Interviewer: The target is a Bacillales protein containing a beta/gamma crystallin 'Greek key' domain, and the binder is a nanobody.

Target sequence: MIYNHLGYDLDVRASVNTFYEHINGDGHKYTLLSGESQEYVGDWWNDRISSVRVGPKTLVILFEHRGFKGRIKYLENLGDTPQLFNIHQGWSNDKISSIVTYRLC

Starting design: QVQLQESGGGLVQPGGSLRLSCAASGFTGIQFVDSWVRQAPGEGREWVSSIDWSDGDTYYDDSVKGRFTIARDNVKNTLYLLMDSLKSDDTAVYYCTTLRYDERRGPFYPVWGQGTQVTVSS

This is the structural model for those sequences.
Amino acid sequence: MIYNHLGYDLDVRASVNTFYEHINGDGHKYTLLSGESQEYVGDWWNDRISSVRVGPKTLVILFEHRGFKGRIKYLENLGDTPQLFNIHQGWSNDKISSIVTYRLC
Amino acid sequence: QVQLQESGGGLVQPGGSLRLSCAASGFTGIQFVDSWVRQAPGEGREWVSSIDWSDGDTYYDDSVKGRFTIARDNVKNTLYLLMDSLKSDDTAVYYCTTLRYDERRGPFYPVWGQGTQVTVSS
Repeated sequence: MIYNHLGYDLDVRASVNTFYEHINGDGHKYTLLSGESQEYVGDWWNDRISSVRVGPKTLVILFEHRGFKGRIKYLENLGDTPQLFNIHQGWSNDKISSIVTYRLC
Repeated sequence: QVQLQESGGGLVQPGGSLRLSCAASGFTGIQFVDSWVRQAPGEGREWVSSIDWSDGDTYYDDSVKGRFTIARDNVKNTLYLLMDSLKSDDTAVYYCTTLRYDERRGPFYPVWGQGTQVTVSS
């Protein structure tokens, strides 16, 4: 049986979203699974995220301040493969500090 | 089910004013951010403004700051966008949306209304 049991049968391979220090998927990186959220991205990542590869069937919402406050940017991938978004905006004012992700049904 | 109905759009000259309304009903979960978002033809959706439910803090995209005002009437359950000094670049369909949270499921996928058209032309 290819599954194994738990992993494959449950499709626990959730969509993976990758957050990058530089545009075009360059630099340091970290991941969140779709459906996870961060009330704060942490001191190192605060104001550093410049591109996001959004996993299949996923919406990522980016917030300027901690606790899901501030300006908002929506990154929606309705497709079956990851999609890269460059998110560099106005230099001094567009800072990502909190993130929500949703699995699309 | 959440239902959102935008209204108040129309045709206005540059420099004019409009007031958009978003009547909301059928909420489930806890609302924590209400937003206005706009979409011009051939473009993606652009966040315009939001208001936080917990403390009433307001936020604006730089392109509208000083010209637009977001407000919420909790008695009427209505969100407003007061738009002054309108420019041709403000022409778009304007949508309201609300970000909600459920204690068991976490944040809900945002619900969008059908939108209201704002057209700024001479």

How does the nanobody sit?

Designer: These structures are modelled, so every effect on binding is a prediction, not a measurement. Numbering runs sequentially along each chain. The binder's framework residues Val37, Trp47 and Trp112 cover target Arg71, Ile72 and Tyr74. CDR2 meets the target loop at Lys69 and Gly70, while CDR3 lies across target strands bearing Leu59, Phe63, Val100 and Tyr102.

Interviewer: Would Y59S in CDR2 likely compromise the binder's hold?

Designer: Yes, the predicted hold weakens. Binder Tyr59 rests against target Gly70, and serine probably offers too little surface. The mutant has no reliable pose.

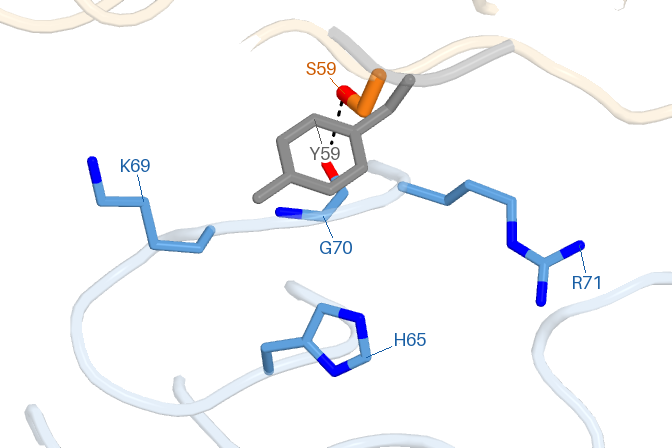
Y59S beside target His65, Lys69, Gly70 and Arg71, with the old side chain gray, the new orange and target residues blue. In every panel, a dashed line is a polar contact in that particular model; the discussion ignores those that don't recur across predictions.

Interviewer: Is L99D in CDR3 neutral for binding?

Designer: No, it's predicted to be very detrimental. Binder Leu99 touches target Phe63, and the mutant cannot be placed confidently. Burying a charge beside that ring is probably costly.

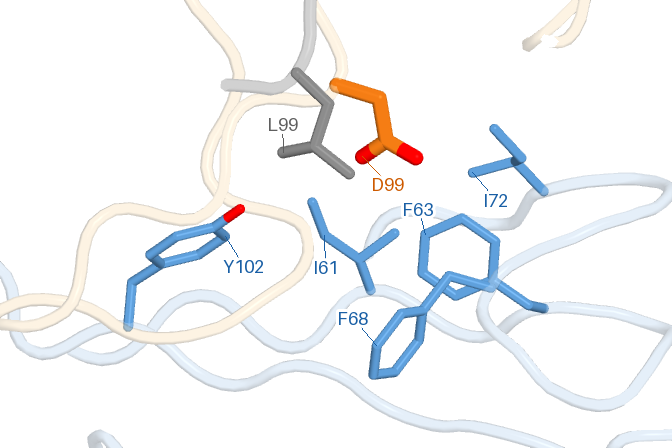
L99D laid onto the earlier pose, near target Ile61, Phe63 and Ile72.

Interviewer: Is the interaction likely to be reinforced by Y59W/L99I?

Designer: No, it's predicted to stay as is. Tryptophan keeps target Gly70 and adds Lys69, while isoleucine still meets target Phe63. The starting design remains the incumbent.

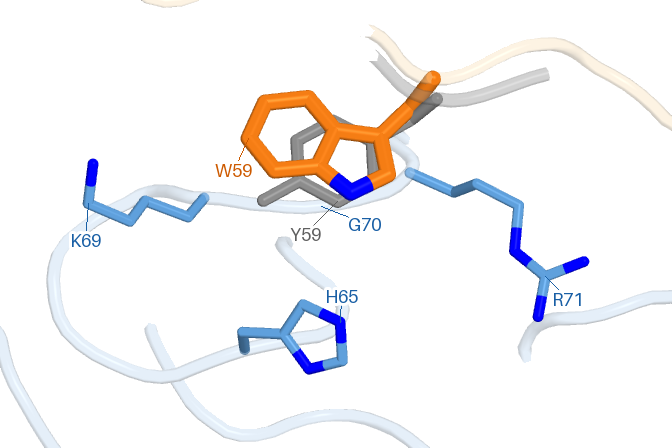
Y59W near target Lys69 and Gly70.

Interviewer: Is the CDR2 mutant D52Y a stronger binder than the incumbent?

Designer: Yes, far stronger in prediction, and it becomes the incumbent. Tyrosine gives up aspartate's salt bridge to target Lys69, but lies against Lys69 and Gly70 and hydrogen-bonds to the latter's backbone. Binder Val33 also reaches target Ile72. Fitting this loop closely appears to outweigh one charge pair.

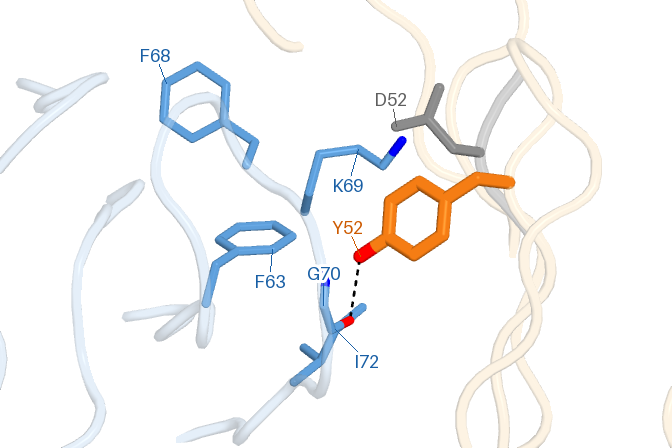
D52Y among target Phe68, Lys69, Gly70 and Ile72.

Interviewer: Would Y59L/F108R likely compromise the hold?

Designer: Unlikely; the predicted hold stays about the same. Leucine keeps target Gly70 and Arg71 but loses His65. In CDR3, arginine preserves the backbone hydrogen bond to target Tyr102. Target Lys69 trades its bridge with binder Asp55 for a hydrogen bond with Ser54.

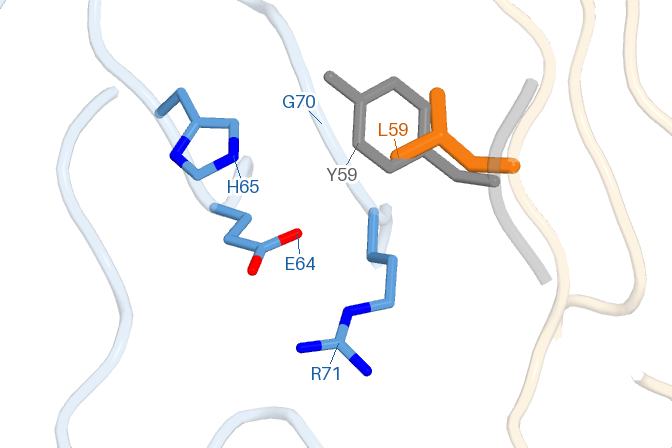
Y59L near target His65, Gly70 and Arg71.

Interviewer: Is S50M/P107F a neutral change?

Designer: No, it's computed to be very detrimental. Methionine in CDR2 adds packing against target Arg71 and Ile72, but phenylalanine in CDR3 loses proline's contacts with target Phe68 and Val100. Binder Phe108 takes those over and loses its backbone bond, while binder Tyr109 leaves target Leu59 and Leu104. Either mutation could be responsible.

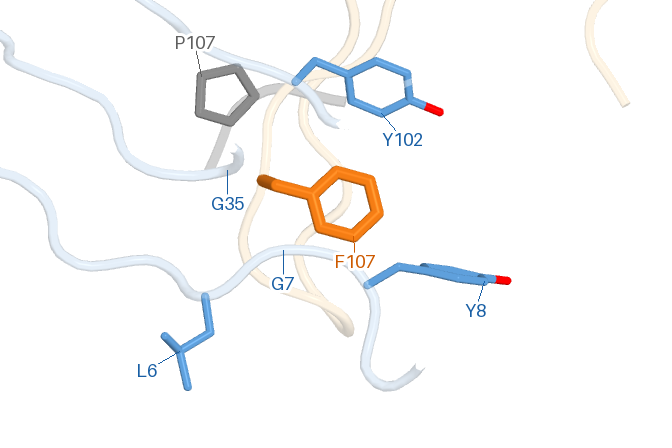
P107F near target Leu6, Gly35 and Tyr102, with the old binder laid onto the new pose.

Interviewer: Is P107R/Y109D likely to reinforce the interaction?

Designer: Yes, reinforcement is predicted, and both mutations carry forward. Arginine only grazes target Gly35, leaving target Phe68 and Val100 to binder Phe108. Aspartate hydrogen-bonds to target Tyr102 but lacks tyrosine's reach to target Leu59 and Leu104. Phe108 shifts similarly in the previous mutant, so that shift does not guarantee a gain.

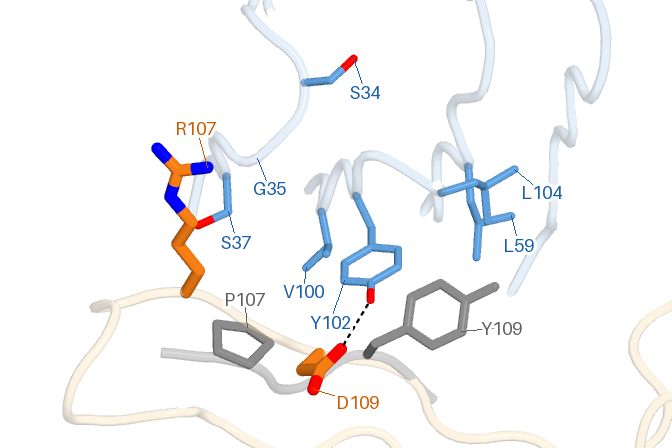
P107R/Y109D near target Gly35, Val100 and Tyr102.

Interviewer: Does S50L/Y59R bind more strongly than the incumbent?

Designer: No, it's predicted to be equivalent, though in a different pose. Arginine leaves target His65, Gly70 and Arg71 to form a salt bridge with Glu76. Leucine brushes target Leu78 and Leu104, whereas serine skims Ile72.

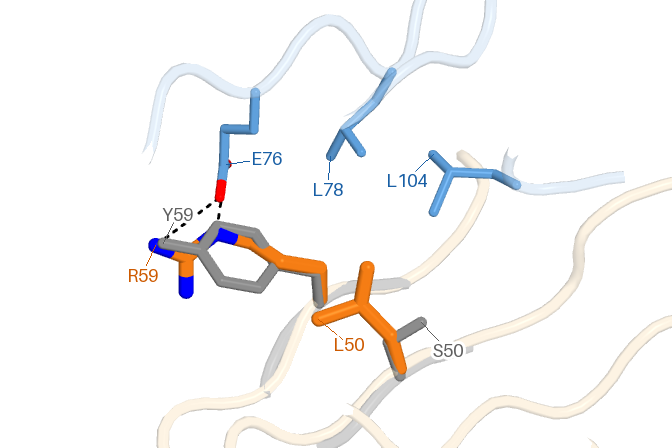
S50L/Y59R near target Glu76, Leu78 and Leu104, with the old binder laid onto the new pose.

Interviewer: Would F108V/P110F in CDR3 likely compromise the hold?

Designer: Yes, severely, by prediction. Valine keeps target Val100 but loses Phe68. Binder Pro110 touches only target Tyr102, and phenylalanine adds target Leu59, Ile61 and Tyr74. Those additions may not make up for losing the ring at 108 or proline's rigidity.

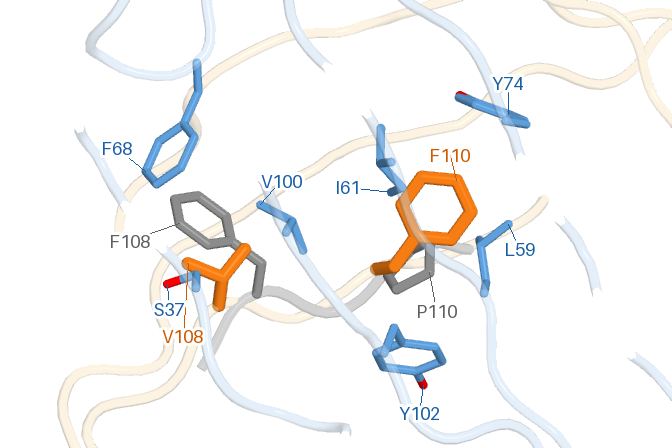
F108V/P110F near target Leu59, Phe68, Tyr74, Val100 and Tyr102.

Interviewer: Is S35N/R107K neutral as far as binding goes?

Designer: Yes, it's modelled as neutral. Asparagine in CDR1, like serine, hardly reaches target Ile72 and Tyr74. Lysine keeps the positive charge and settles against target Gly35. Binder Tyr52 switches its hydrogen bond to target Phe68's backbone, and binder Asp109 loses its bond to target Tyr102.

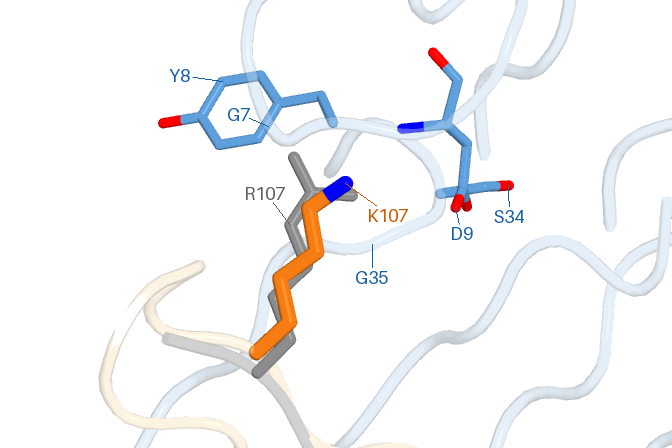
R107K near target Ser34 and Gly35.

Interviewer: Is the interaction likely to be reinforced by D55S/T97W?

Designer: No, it's expected to be undermined. In CDR3, threonine just brushes target Tyr74, while tryptophan rests against both Tyr74 and Ile61. In CDR2, however, serine makes no lasting contact, and target Lys69 loses its salt bridges with binder Asp55 and Asp57. That loss may outweigh the new packing.

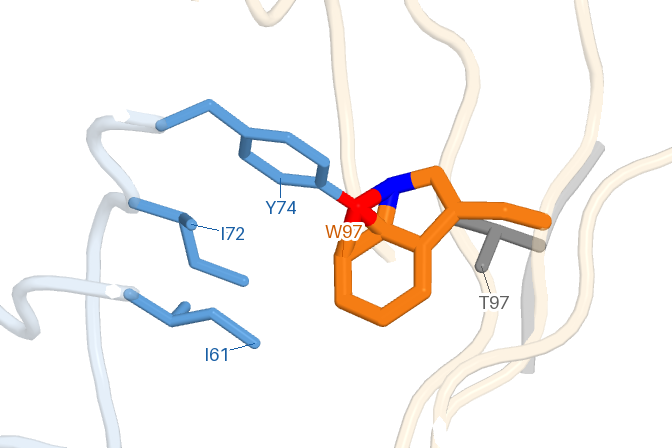
T97W near target Ile61, Ile72 and Tyr74.

Interviewer: Is the D109L mutant a stronger binder than the incumbent?

Designer: No, the two are computed to be equivalent. Leucine still lies against target Tyr102 but cannot hydrogen-bond to it, which suggests that aspartate's bond is dispensable. The incumbent keeps Asp109.

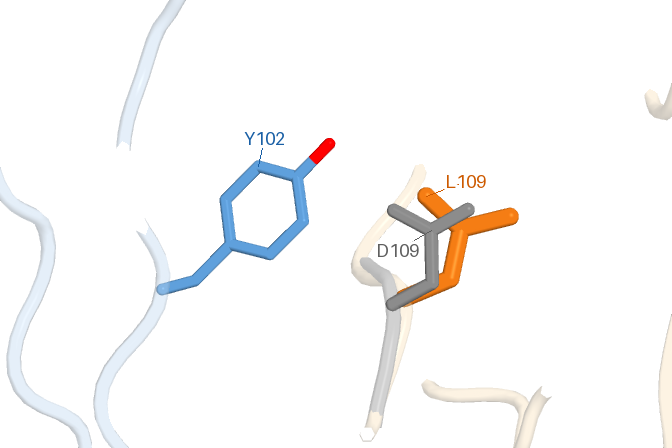
D109L beside target Tyr102.

Interviewer: Would S50I/D55Q likely compromise the hold?

Designer: Yes, the predicted hold is far weaker. In the incumbent, Ser50 skims target Ile72 and Asp55 pairs with target Lys69. The mutant's placement is uncertain, so crowding by isoleucine and the missing negative charge are only possible explanations.

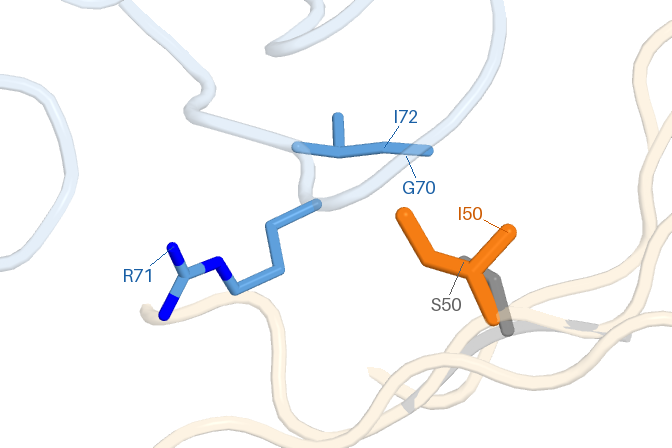
S50I laid onto the earlier pose, near target Gly70, Arg71 and Ile72.

Interviewer: Is S35E/Y52L a neutral change?

Designer: No, it's predicted to be very detrimental. Glutamate reaches further than serine, touching target Ile72 and hydrogen-bonding to Tyr74. Leucine stays against target Lys69 but loses tyrosine's bond to the Gly70 backbone, and both salt bridges to Lys69 disappear. The cost could come from that poorer fit, or from placing a charge beside a hydrophobic strand.

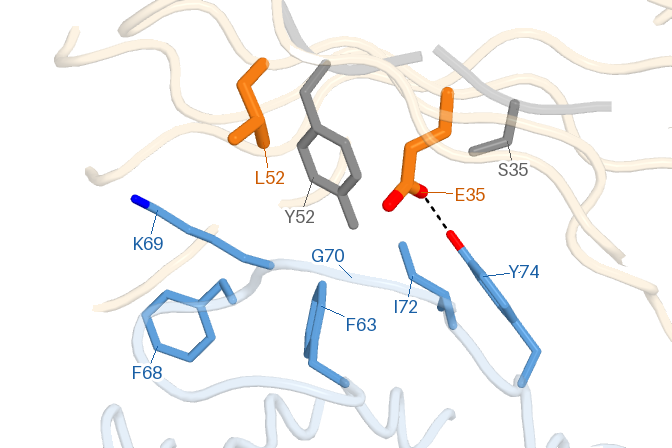
S35E/Y52L near target Lys69, Gly70, Ile72 and Tyr74.

Interviewer: Is P110Y likely to reinforce the interaction?

Designer: No, the modelled interaction weakens. Tyrosine keeps target Tyr102, adds target Leu59, Ile61 and Tyr74, and hydrogen-bonds to the last. But binder Trp112 loses its contact with Tyr74, and binder Asp109 its bond to Tyr102. Both mutants with an aromatic ring here fall behind, so compact, rigid proline may suit this loop better.

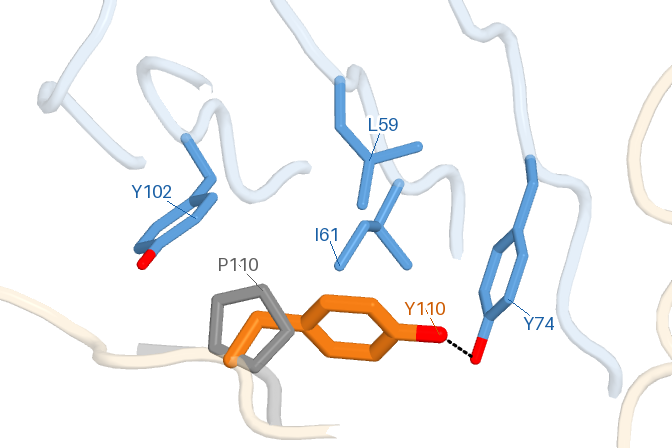
P110Y among target Leu59, Ile61, Tyr74 and Tyr102.

Interviewer: Is the F32I/W53Y mutant a stronger binder than the incumbent?

Designer: Yes, it's predicted to be stronger, and both mutations carry forward. Their own contacts don't explain it: isoleucine in CDR1 only grazes target Phe68, which phenylalanine rests against, and neither residue at 53 in CDR2 touches the target consistently. Binder Val33 regains target Ile72 and binder Tyr52 settles onto target Gly70, so the pair may help position its neighbours.

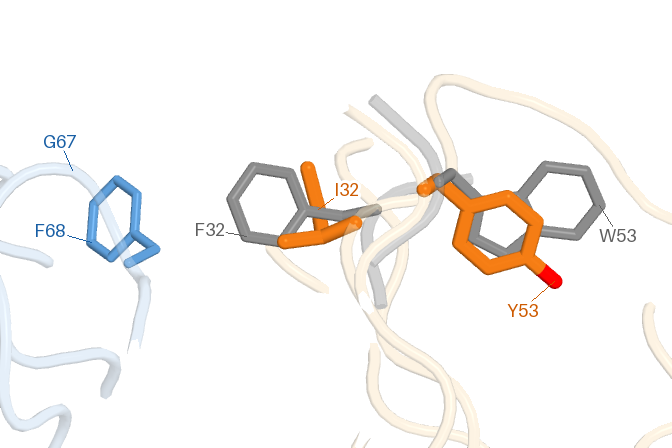
F32I/W53Y near target Gly67 and Phe68.

Interviewer: Would Y52R likely compromise the hold?

Designer: Yes, the computed hold weakens greatly. Arginine still touches target Lys69, but leaves Gly70 and bonds to Phe68's backbone instead. Both aspartate bridges to Lys69 vanish, although binder Arg45 gains one with target Glu76. A positive charge probably sits poorly beside the target's lysine.

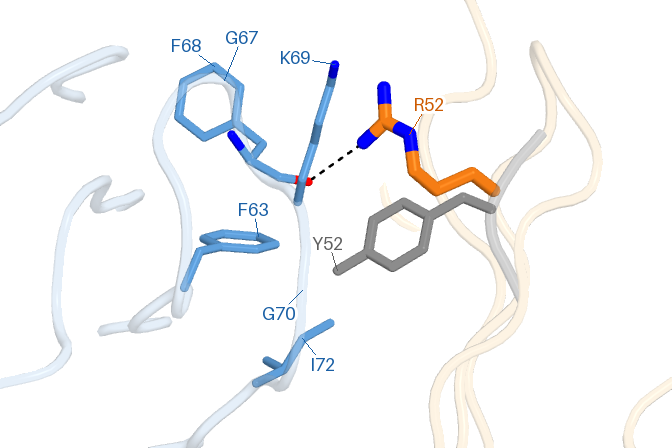
Y52R near target Phe68, Lys69 and Gly70.

Interviewer: Is Y59S/F108I neutral for binding?

Designer: No, it's expected to be detrimental. Tyrosine covers target His65, Gly70 and Arg71, whereas serine scarcely reaches Gly70. Isoleucine keeps target Phe68 and Val100 but loses Ser37, and binder Val33 slips off target Ile72. Y59S also hurts on its own in the starting design, so it is a plausible cause, though F108I may contribute.

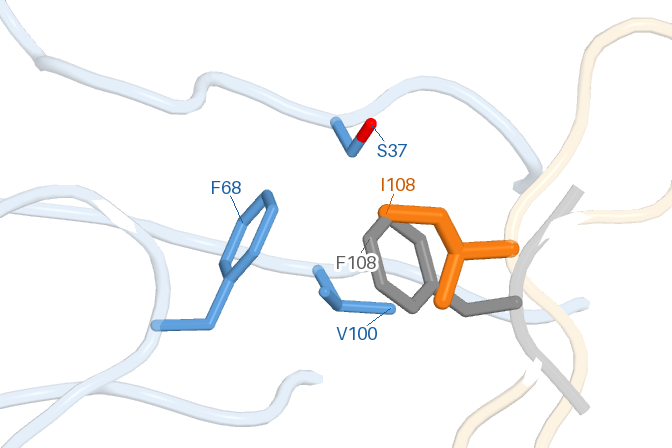
F108I near target Ser37, Phe68 and Val100.

Interviewer: Which design is best overall?

Designer: The one carrying F32I/D52Y/W53Y/P107R/Y109D. It is predicted to bind far better than the start, with a confidently modelled interface.

Final design: QVQLQESGGGLVQPGGSLRLSCAASGFTGIQIVDSWVRQAPGEGREWVSSIYYSDGDTYYDDSVKGRFTIARDNVKNTLYLLMDSLKSDDTAVYYCTTLRYDERRGRFDPVWGQGTQVTVSS

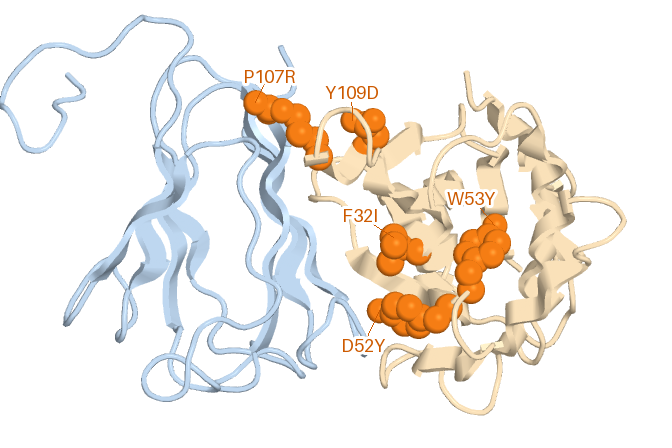
The whole final complex, with the target pale blue, the binder pale orange and the side chains that differ from the start as orange spheres.

Interviewer: What does this target want from a binder?

Designer: The predictions favor a close fit around the target's Lys69 and Gly70 loop. On the binder, that means tyrosine at 52 for packing and a bond to the target backbone, aspartates at 55 and 57 to pair with the lysine, and a sizeable side chain at 59. Binder Val33, Val37, Trp47 and Trp112 give hydrophobic cover to target Ile72 and Tyr74, while binder Asp62 pairs with target Arg71.

In CDR3, they favor a hydrophobic residue at 99, phenylalanine at 108 against target Phe68 and Val100, and proline at 110 against target Leu59 and Tyr102. Arginine or lysine serves at 107, and aspartate or leucine at 109. They disfavor serine at 59, aspartate at 99, arginine at 52 and aromatic rings at 110. Replacing Asp55 also looks risky, though that evidence comes only from paired mutations.